Researcher: What is the target, and what are the sequences we start from?

Modeller: The target is a Barstar family protein from a Clostridiales bacterium, possibly just one domain of it. The binder is an 89-residue helical minibinder. Everything we discuss here, structures and outcomes alike, is computed; nothing is measured at the bench.
Target: MNIYLLDGKDMTNRDEAYRVIAREMNLPEWFGNNLDALYDCLSEQSKDTAVIFVNTAIAEENLGEYSEKMLACFRDAAQECGYFFKEKR
Starting design: SILEEAKEFLKGAETTEEAIDLAIEFLVKLMGKYGVSSDEIEKDYEEVKENKEDSEAEKYKKIHKIVKKAFSLIGLTKYAGNFFLLIFQ

Computed backbone of the complex, before any changes:
Amino acid sequence: MNIYLLDGKDMTNRDEAYRVIAREMNLPEWFGNNLDALYDCLSEQSKDTAVIFVNTAIAEENLGEYSEKMLACFRDAAQECGYFFKEKR
Amino acid sequence: SILEEAKEFLKGAETTEEAIDLAIEFLVKLMGKYGVSSDEIEKDYEEVKENKEDSEAEKYKKIHKIVKKAFSLIGLTKYAGNFFLLIFQ
């Protein structure tokens, strides 16, 4: 099982948020830093995947409404692919 | 099953920190049943609790490593991932 821990405290702006996600989830160097690219990568994860996203309240403070769009990508991909996703404020 | 017993043992934890404490206690008891010393796991957990510089995600990564080590020592490595996820249920 691949378990990824993401920390909203490290996501001080959009560029940093994508850098954290790409680093923690070992995304390829050509990963596009946008919501479409994010959803595609999340939807390509194996069924034996788990993502735990902590400090989402801090991510919201830093990213505003964009943080909810990112979280929606995680929720939708996990639901579609049938893997574990947990968010903690 | 081991995971069903663990889930019941963690029942009633109201915080992630409480769930972690219970998870480590369960592992110590389980290792005892397999005749394997839990001293190394207990020392590792004390070090995690004493570290004040770790972020929340860094702490959870260390707990995951402790869980993997415990299951590796008793020869049940396939349970480690799903056991760790019980902490966040």
């Amino acid at each position: 099982m691949n378990i990824y821990l993401l920390d909203g405290k490290d996501m001080t702006n959009r560029d940093e948020a994508y850098r954290v996600i790409a680093r923690e989830m070992n995304l390829p160097e050509w990963f596009g830093n946008n919501l479409d690219a994010l959803y595609d990568c999340l939807s390509e994860q194996s069924k034996d995947t788990a993502v735990i996203f902590v400090n989402t309240a801090i991510a919201e403070e830093n990213l505003g409404e964009y943080s909810e769009k990112m979280l929606a990508c995680f929720r939708d991909a996990a639901q579609e692919c049938g893997y574990f996703f947990k968010e903690k404020r | 099953s081991i995971l069903e017993e663990a889930k019941e043992f963690l029942k009633g934890a109201e915080t992630t920190e409480e769930a972690i404490d219970l998870a480590i206690e369960f592992l110590v008891k389980l290792m005892g049943k397999y005749g394997v010393s839990s001293d190394e796991i207990e020392k590792d957990y004390e070090e995690v609790k004493e570290n004040k510089e770790d972020s929340e995600a860094e702490k959870y990564k260390k707990i995951h490593k402790i869980v993997k080590k415990a299951f590796s020592l008793i020869g049940l490595t396939k349970y480690a991932g799903n056991f760790f996820l019980l902490i966040f249920q």

Researcher: How does the starting design sit?

Modeller: In the model, the binder's helices 4 and 5 cover a mostly greasy patch of target strands, fringed with charge. From helix 4, A57 rests against the target's D7, Y60 against its L5 and V54, and H64 against its I3. K61 packs on the target's L5 and forms a salt bridge with its E24. From helix 5, F84 meets the target's I3, L85 sits among its M1, A50 and F84, and F88 covers its I52 and K88. At the edge, T16 on helix 2 hydrogen-bonds to the target's K88, while E56, in the loop before helix 4, packs on V54 and pairs with K88.

Researcher: Take helix 3 first. Does E42Q with E50A improve complementarity at the interface with the target?

Modeller: No, predicted binding is unchanged, so the starting design stays the current lead. Neither glutamate has a steady target contact, and neither Q42 nor A50 gains one. Elsewhere, the backbone of F88 picks up a hydrogen bond to the target's K86, and Q89 packs on its F84, but these extras bring no predicted gain. The swaps remove two negative charges, probably too far from the target to matter much.

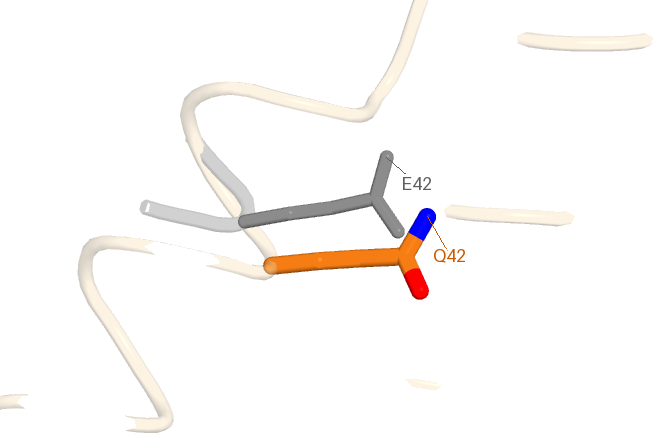
Close-up of E42Q, with the old side chain in gray and the new one in orange; the target would be blue, but none of its residues is close enough to be drawn. Throughout, dashed lines are the polar contacts of just the one model drawn; only those that persist from model to model count as bonds in the text.

Researcher: G81 is on helix 5, near the target's M1 and I3. Should G81A go into the affinity-maturation round?

Modeller: No; it seems to undermine binding in the prediction, and the lead is unchanged. G81 only grazes M1 and I3. A81 packs properly on M1, yet E56 loses its packing on the target's V54. Even one added methyl may be more than this close spot accommodates, though that is an inference.

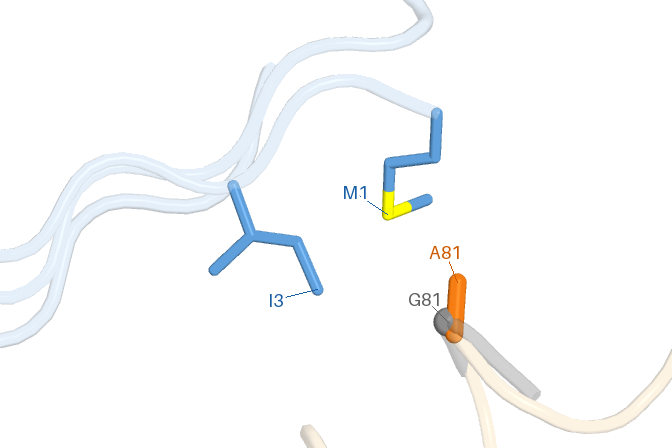
Close-up of G81A beside the target's M1 and I3.

Researcher: Next is H64 on helix 4, which packs on the target's I3. How does the H64W variant stack up against the current lead on binding?

Modeller: Far ahead of it, by prediction, so H64W is carried forward. W64 packs on the same I3 that H64 did, and the backbone of F88 gains a hydrogen bond to the target's K86. A likely reason is that tryptophan offers a larger, greasier face to isoleucine than the more polar histidine.

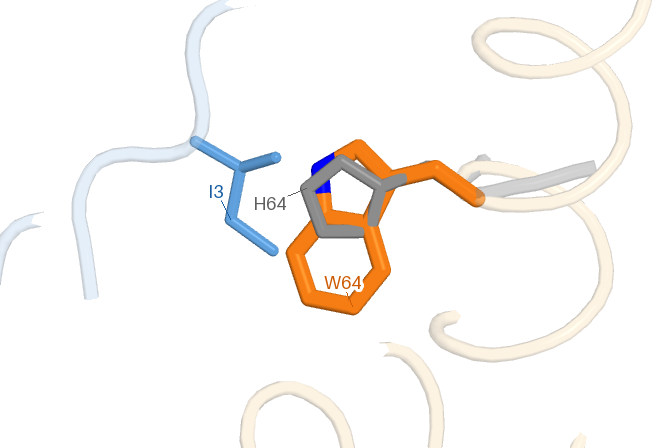
Close-up of H64W against the target's I3.

Researcher: Now a pair, A57F and F88L. Does it improve complementarity with the target?

Modeller: No, binding worsens by a wide margin in the prediction, and the H64W design remains the lead. There, A57 packs on the target's D7 and its backbone hydrogen-bonds to it. F57 spreads over L5, L6, D7 and V54, but that backbone bond goes. L88 keeps I52 and loses both K88 and the backbone bond to K86. Y60 also lets go of L5, and E56 loses V54 and its salt bridge with K88. The bulky F57 may be crowding its neighbors, but with two swaps together the blame can't be divided.

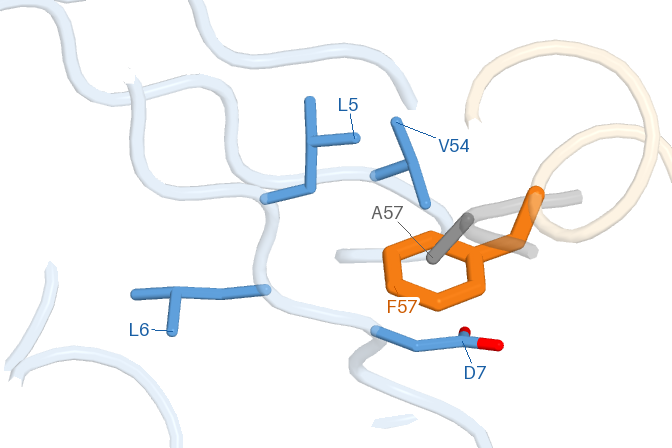
Close-up of A57F with the target's L5, L6, D7 and V54.

Researcher: K52 is in the loop before helix 4, and K59 is on that helix. Should K52E and K59Y go into the affinity-maturation round together?

Modeller: Yes; the pair seems to boost binding, a plain predicted gain, and both swaps join the lead. The contacts don't explain it. Neither lysine holds the target steadily, and neither do E52 and Y59. The pair does make the binder less positive overall, but whether that is the cause stays open, as does each swap's share.

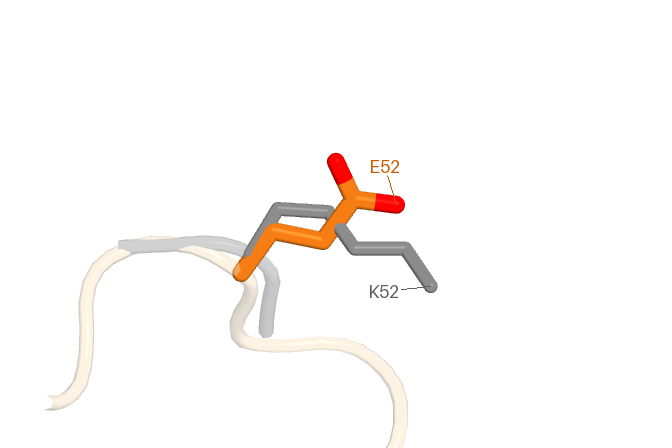
Close-up of K52E, with no target residue near enough to be drawn.

Researcher: Y60 on helix 4 packs on the target's L5, V54 and K88. How does Y60H stack up against the current lead?

Modeller: Far behind it, in the model's estimate, and the lead stands. H60 keeps only L5; the packing on V54 and K88 is gone. Histidine's ring is smaller and more polar than tyrosine's, which probably leaves this greasy patch poorly covered. This is a single swap, so the predicted loss belongs to position 60.

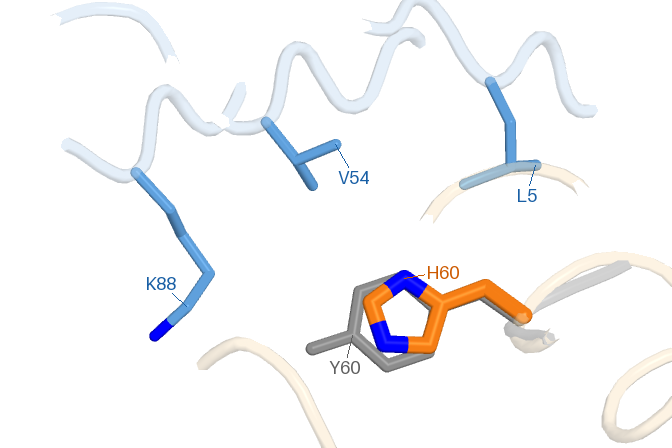
Close-up of Y60H with the target's L5, V54 and K88.

Researcher: Back to position 57, this time alone. Does A57Y improve complementarity at the interface?

Modeller: No, binding is predicted to worsen, again by a lot, and A57 stays. Y57 gains contact with the target's L5 and E24, including a hydrogen bond to E24, and still packs on D7. In exchange, the backbone bond to D7 disappears, Y60 loses K88, and K61 loses its salt bridge with E24. The new side chain appears too large for this spot, costing its neighbors more than it brings.

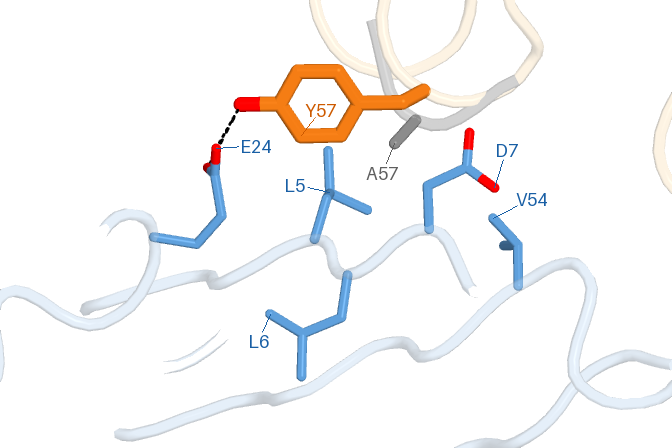
Close-up of A57Y with the target's L5, L6, D7, E24 and V54.

Researcher: Should Y60A and F84L, one on helix 4 and one on helix 5, go into the affinity-maturation round?

Modeller: No; together they seem to undermine binding badly, as predicted, and neither is kept. In the lead, Y60 covers the target's L5, V54 and K88, and the binder's F84 packs on I3. With both swapped, the model can't place the binder reliably, so there are no new contacts to read. Both swaps trade an aromatic ring for a smaller side chain, and that lost surface is a plausible cause, though the two can't be separated.

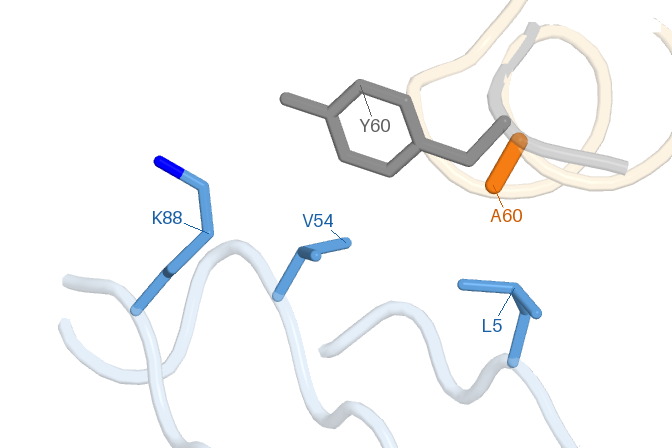
Close-up of Y60A, laid onto the earlier design's pose, with the target's L5, V54 and K88.

Researcher: Now the loop just before helix 4. S55 grazes the target's D7, while E56 packs on V54, hydrogen-bonds to N55 and pairs with K88. How does S55G with E56N stack up against the current lead?

Modeller: Ahead of it, by a plain predicted margin, and both swaps are carried forward. G55 now lightly touches the target's V54 and N55. N56 keeps the hydrogen bond to N55 but gives up the packing on V54 and the salt bridge with K88. On contacts alone that looks like a loss, so they don't explain the gain. Glycine, with no side chain, may let the loop settle more easily, but the pair doesn't show which swap helps.

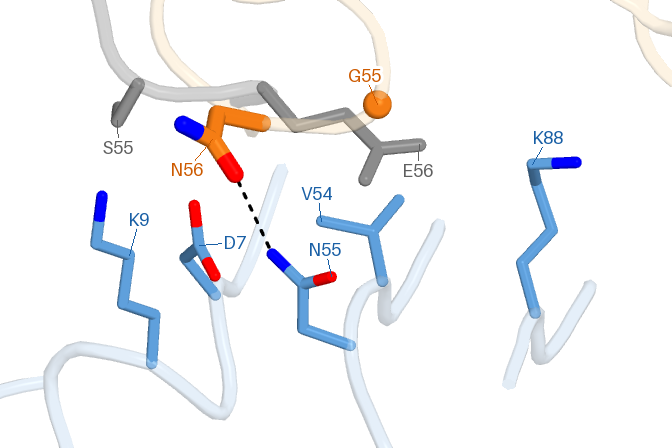
Close-up of E56N and S55G with the target's D7, K9, V54, N55 and K88.

Researcher: Does N56A with A57K improve complementarity with the target? The target's E24 is close by, after all.

Modeller: No, predicted binding is much worse, and the lead holds. A56 loses the hydrogen bond to N55 and merely grazes D7, V54 and N55. K57 does form salt bridges with the target's D10 and E24 and packs on L5, D7 and E24, but it sits near the like-charged R23. The backbone bonds from position 57 to D7 and from F88 to K86 both vanish. The new charge pairs don't seem to repay those losses, though the two swaps can't be told apart.

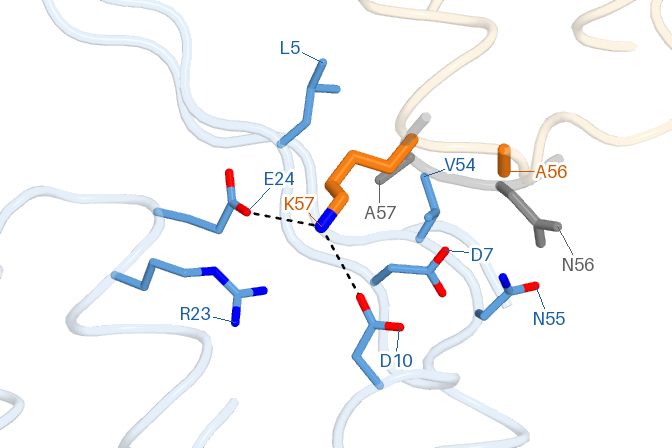
Close-up of A57K and N56A with the target's L5, D7, D10, R23, E24, V54 and N55.

Researcher: G81 comes up again, with a bigger side chain. Should G81L go into the affinity-maturation round?

Modeller: No; it seems to undermine binding severely in the prediction, and G81 stays. L81 packs on the target's M1 and I3, which G81 only brushes, but L85 loses its own packing on M1. The greasy match looks good on paper, yet the side chain is probably too bulky here and displaces a better-placed neighbor.

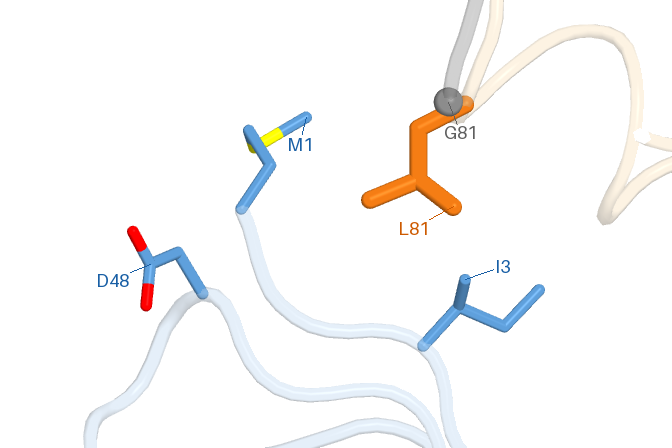
Close-up of G81L with the target's M1, I3 and D48.

Researcher: Two more on helix 5. L85 sits among the target's M1, A50 and F84, and F88 covers I52 and K88. How does L85F with F88Y stack up against the current lead?

Modeller: Far behind it, on the predictions, and neither swap is adopted. The model no longer finds a dependable placement, so there are no contacts to compare. Phenylalanine is bulkier than leucine, and tyrosine adds a polar hydroxyl; either could disturb a close greasy fit, but the pair doesn't say which does.

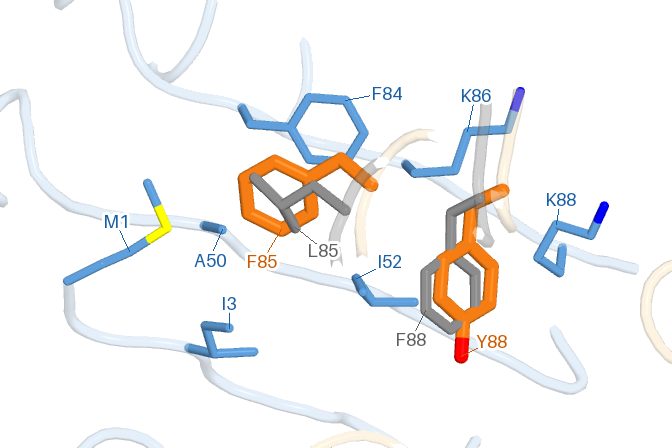
Close-up of L85F and F88Y with the target's M1, I3, A50, I52, F84, K86 and K88.

Researcher: Does L85E, on its own, improve complementarity at that same spot?

Modeller: No, binding is predicted to worsen, and L85 stays. E85 still packs on the target's M1, A50 and F84. There are even small gains nearby, with the binder's F84 reaching I52 and F88 reaching the target's F84. The likely problem is chemical: a charged side chain now sits among greasy ones that offer it no partner.

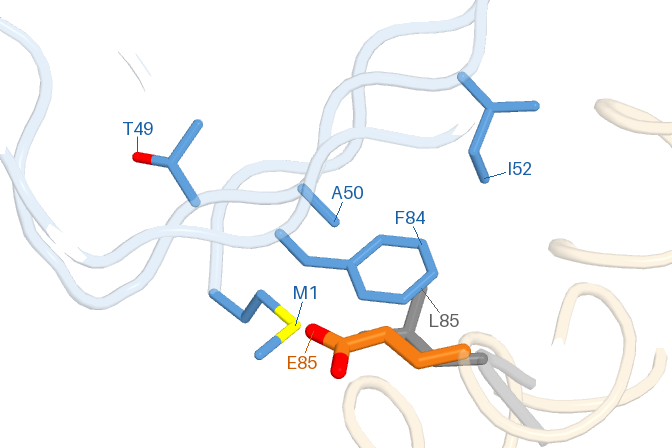
Close-up of L85E with the target's M1, T49, A50, I52 and F84.

Researcher: Should G55N and K61N go into the affinity-maturation round? K61 packs on the target's L5 and pairs with its E24.

Modeller: No; the pair seems to undermine binding, by prediction, and the lead is unchanged. The binder's N55 hydrogen-bonds to the target's N55 through both backbone and side chain, but N56 loses its own bond to that residue. N61 still packs on L5 but has no charge to pair with E24. That missing salt bridge is a reasonable suspect, although the change at 55 may matter as well.

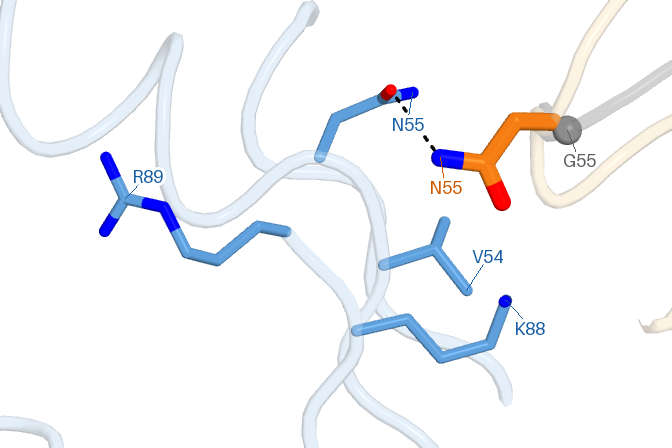
Close-up of G55N with the target's V54, N55, K88 and R89.

Researcher: G55S puts the original serine back while N56 stays. How does it stack up against the current lead?

Modeller: Far behind it, as modelled, so G55 is kept. S55 gains a hydrogen bond to the target's D7, where G55 only grazes V54 and N55. Meanwhile A57 loses its packing on L5, and the backbone of F88 loses its bond to K86. With N56 in place, glycine is clearly preferred to serine, perhaps because any side chain here shifts the loop.

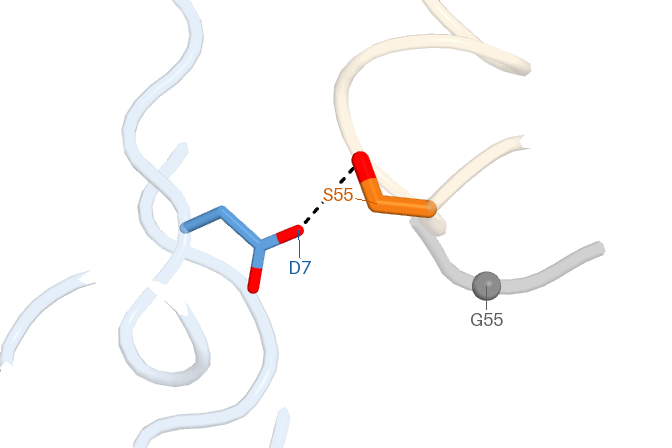
Close-up of G55S with the target's D7, the old binder laid onto the new pose.

Researcher: Position 88 alone, then. Does F88W improve complementarity with the target?

Modeller: No, predicted binding is about unchanged, so F88 stays in the lead. W88 reaches more of the target, packing on I52, V54, F84 and K86, and it keeps the backbone bond to K86. It gives up K88, though, and T16 loses its hydrogen bond to that lysine. The binder's F84 also gains I52, and G55 gains a backbone bond to N55. Either large aromatic seems to suit this greasy area, with gains and losses roughly cancelling.

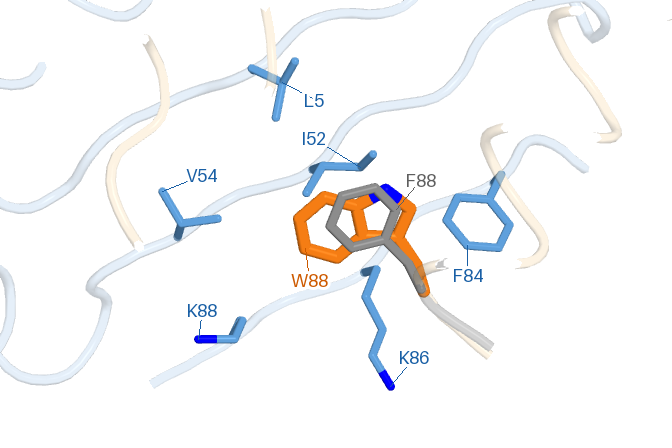
Close-up of F88W with the target's L5, I52, V54, F84, K86 and K88.

Researcher: Should K61R and F88L go into the affinity-maturation round?

Modeller: No; together they seem to undermine binding in the prediction, and the lead stands. R61 keeps the packing on L5 and the salt bridge with E24, and adds a hydrogen bond to the backbone of L5. L88 holds on to I52 but loses K88 and the backbone bond to K86. The visible losses are at 88, where leucine lacks the broad aromatic face, but the pair can't prove that is the cause.

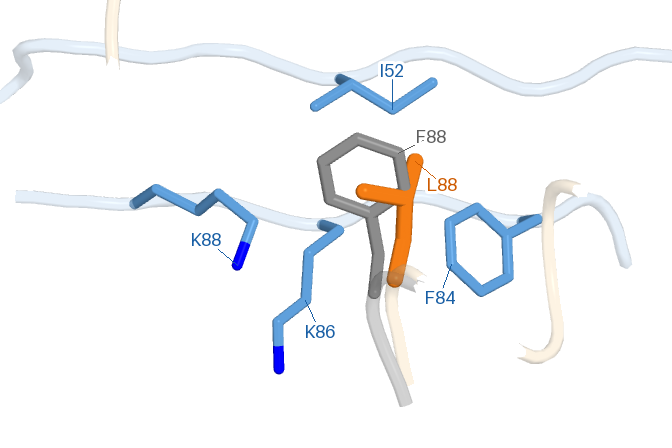
Close-up of F88L with the target's I52, F84, K86 and K88.

Researcher: How does Y60S with L85S stack up against the current lead?

Modeller: Far behind it, by prediction, and both originals stay. Y60 covers the target's L5, V54 and K88, and L85 fills in around M1, A50 and F84. With serine at both positions, the model can't settle on a placement. Serine is small and polar, so two greasy anchors are probably lost at once, in shares we can't assign.

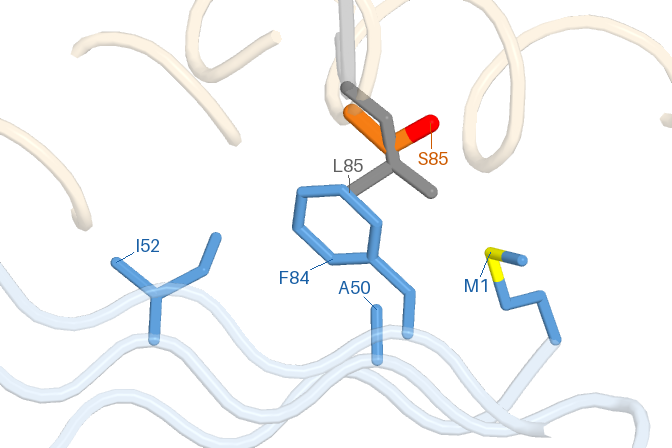
Close-up of L85S with the target's M1, A50, I52 and F84.

Researcher: And A57I with Y60G, both on helix 4: does that improve complementarity with the target?

Modeller: No, binding is predicted to worsen greatly, and the lead is not replaced. I57 packs on the target's L5, L6 and D7 but loses the backbone bond to D7. G60 barely reaches L5, leaving V54 and K88 uncovered. T16 loses its bond to K88, N56 its bond to N55, and K61 its packing on L5. Glycine can't supply tyrosine's ring, which likely contributes, but I57 may do harm too.

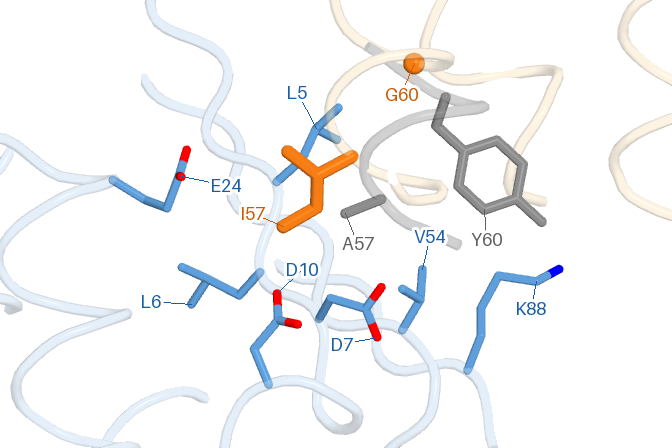
Close-up of A57I and Y60G with the target's L5, L6, D7, D10, E24, V54 and K88.

Researcher: So which design comes out on top?

Modeller: The one carrying H64W, K52E, K59Y, S55G and E56N, which is predicted to bind far better than the starting design.
Final design: SILEEAKEFLKGAETTEEAIDLAIEFLVKLMGKYGVSSDEIEKDYEEVKENEEDGNAEYYKKIWKIVKKAFSLIGLTKYAGNFFLLIFQ

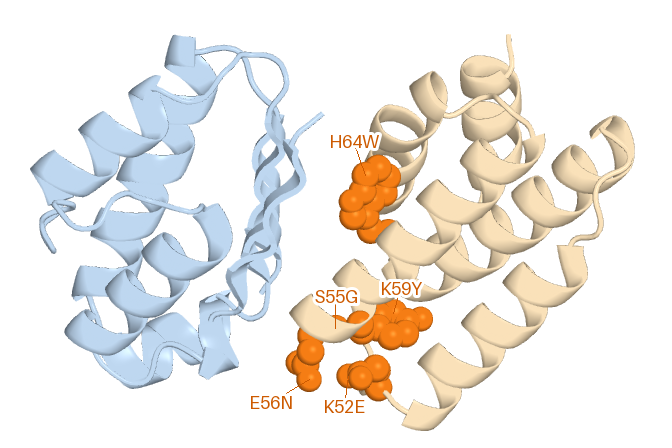
The whole final complex, target pale blue and binder pale orange, with the side chains that differ from the start as orange spheres.

Researcher: What does this target want from a binder?

Modeller: The predictions favor broad, greasy side chains over the target's strands, with small residues where the chains run close. At 60, keep tyrosine over L5, V54 and K88: histidine alone is far worse, and every pair that shrinks this residue fails too. At 64, tryptophan on I3 is the clearest single gain. At 88, a large aromatic suits I52, with phenylalanine and tryptophan about level; leucine appears only in losing pairs. At 85, leucine fits among M1, A50 and F84, and a lone glutamate there is worse.

Researcher: And where should side chains stay small?

Modeller: At 57, alanine lets the backbone bond to D7 form. Tyrosine alone is far worse, and phenylalanine, lysine and isoleucine all lose that bond, in pairs that also fare far worse. At 81, glycine is favored, with alanine worse and leucine worse still. At 55, glycine beats serine outright, and asparagine does no better within a pair.

Researcher: What about charge and polar contacts?

Modeller: K61 is worth keeping for its salt bridge with E24, though its replacements were only tried in pairs. N56 offers a hydrogen bond to N55, with its own contribution still unseparated. The gain from E52 and Y59 remains unexplained by contacts. The broader caution is that a new contact isn't automatically a benefit: several swaps here gain one and still lose, often as a neighbor's contact or a backbone bond disappears. All of this is what the models favor, and whether the design really binds is unknown.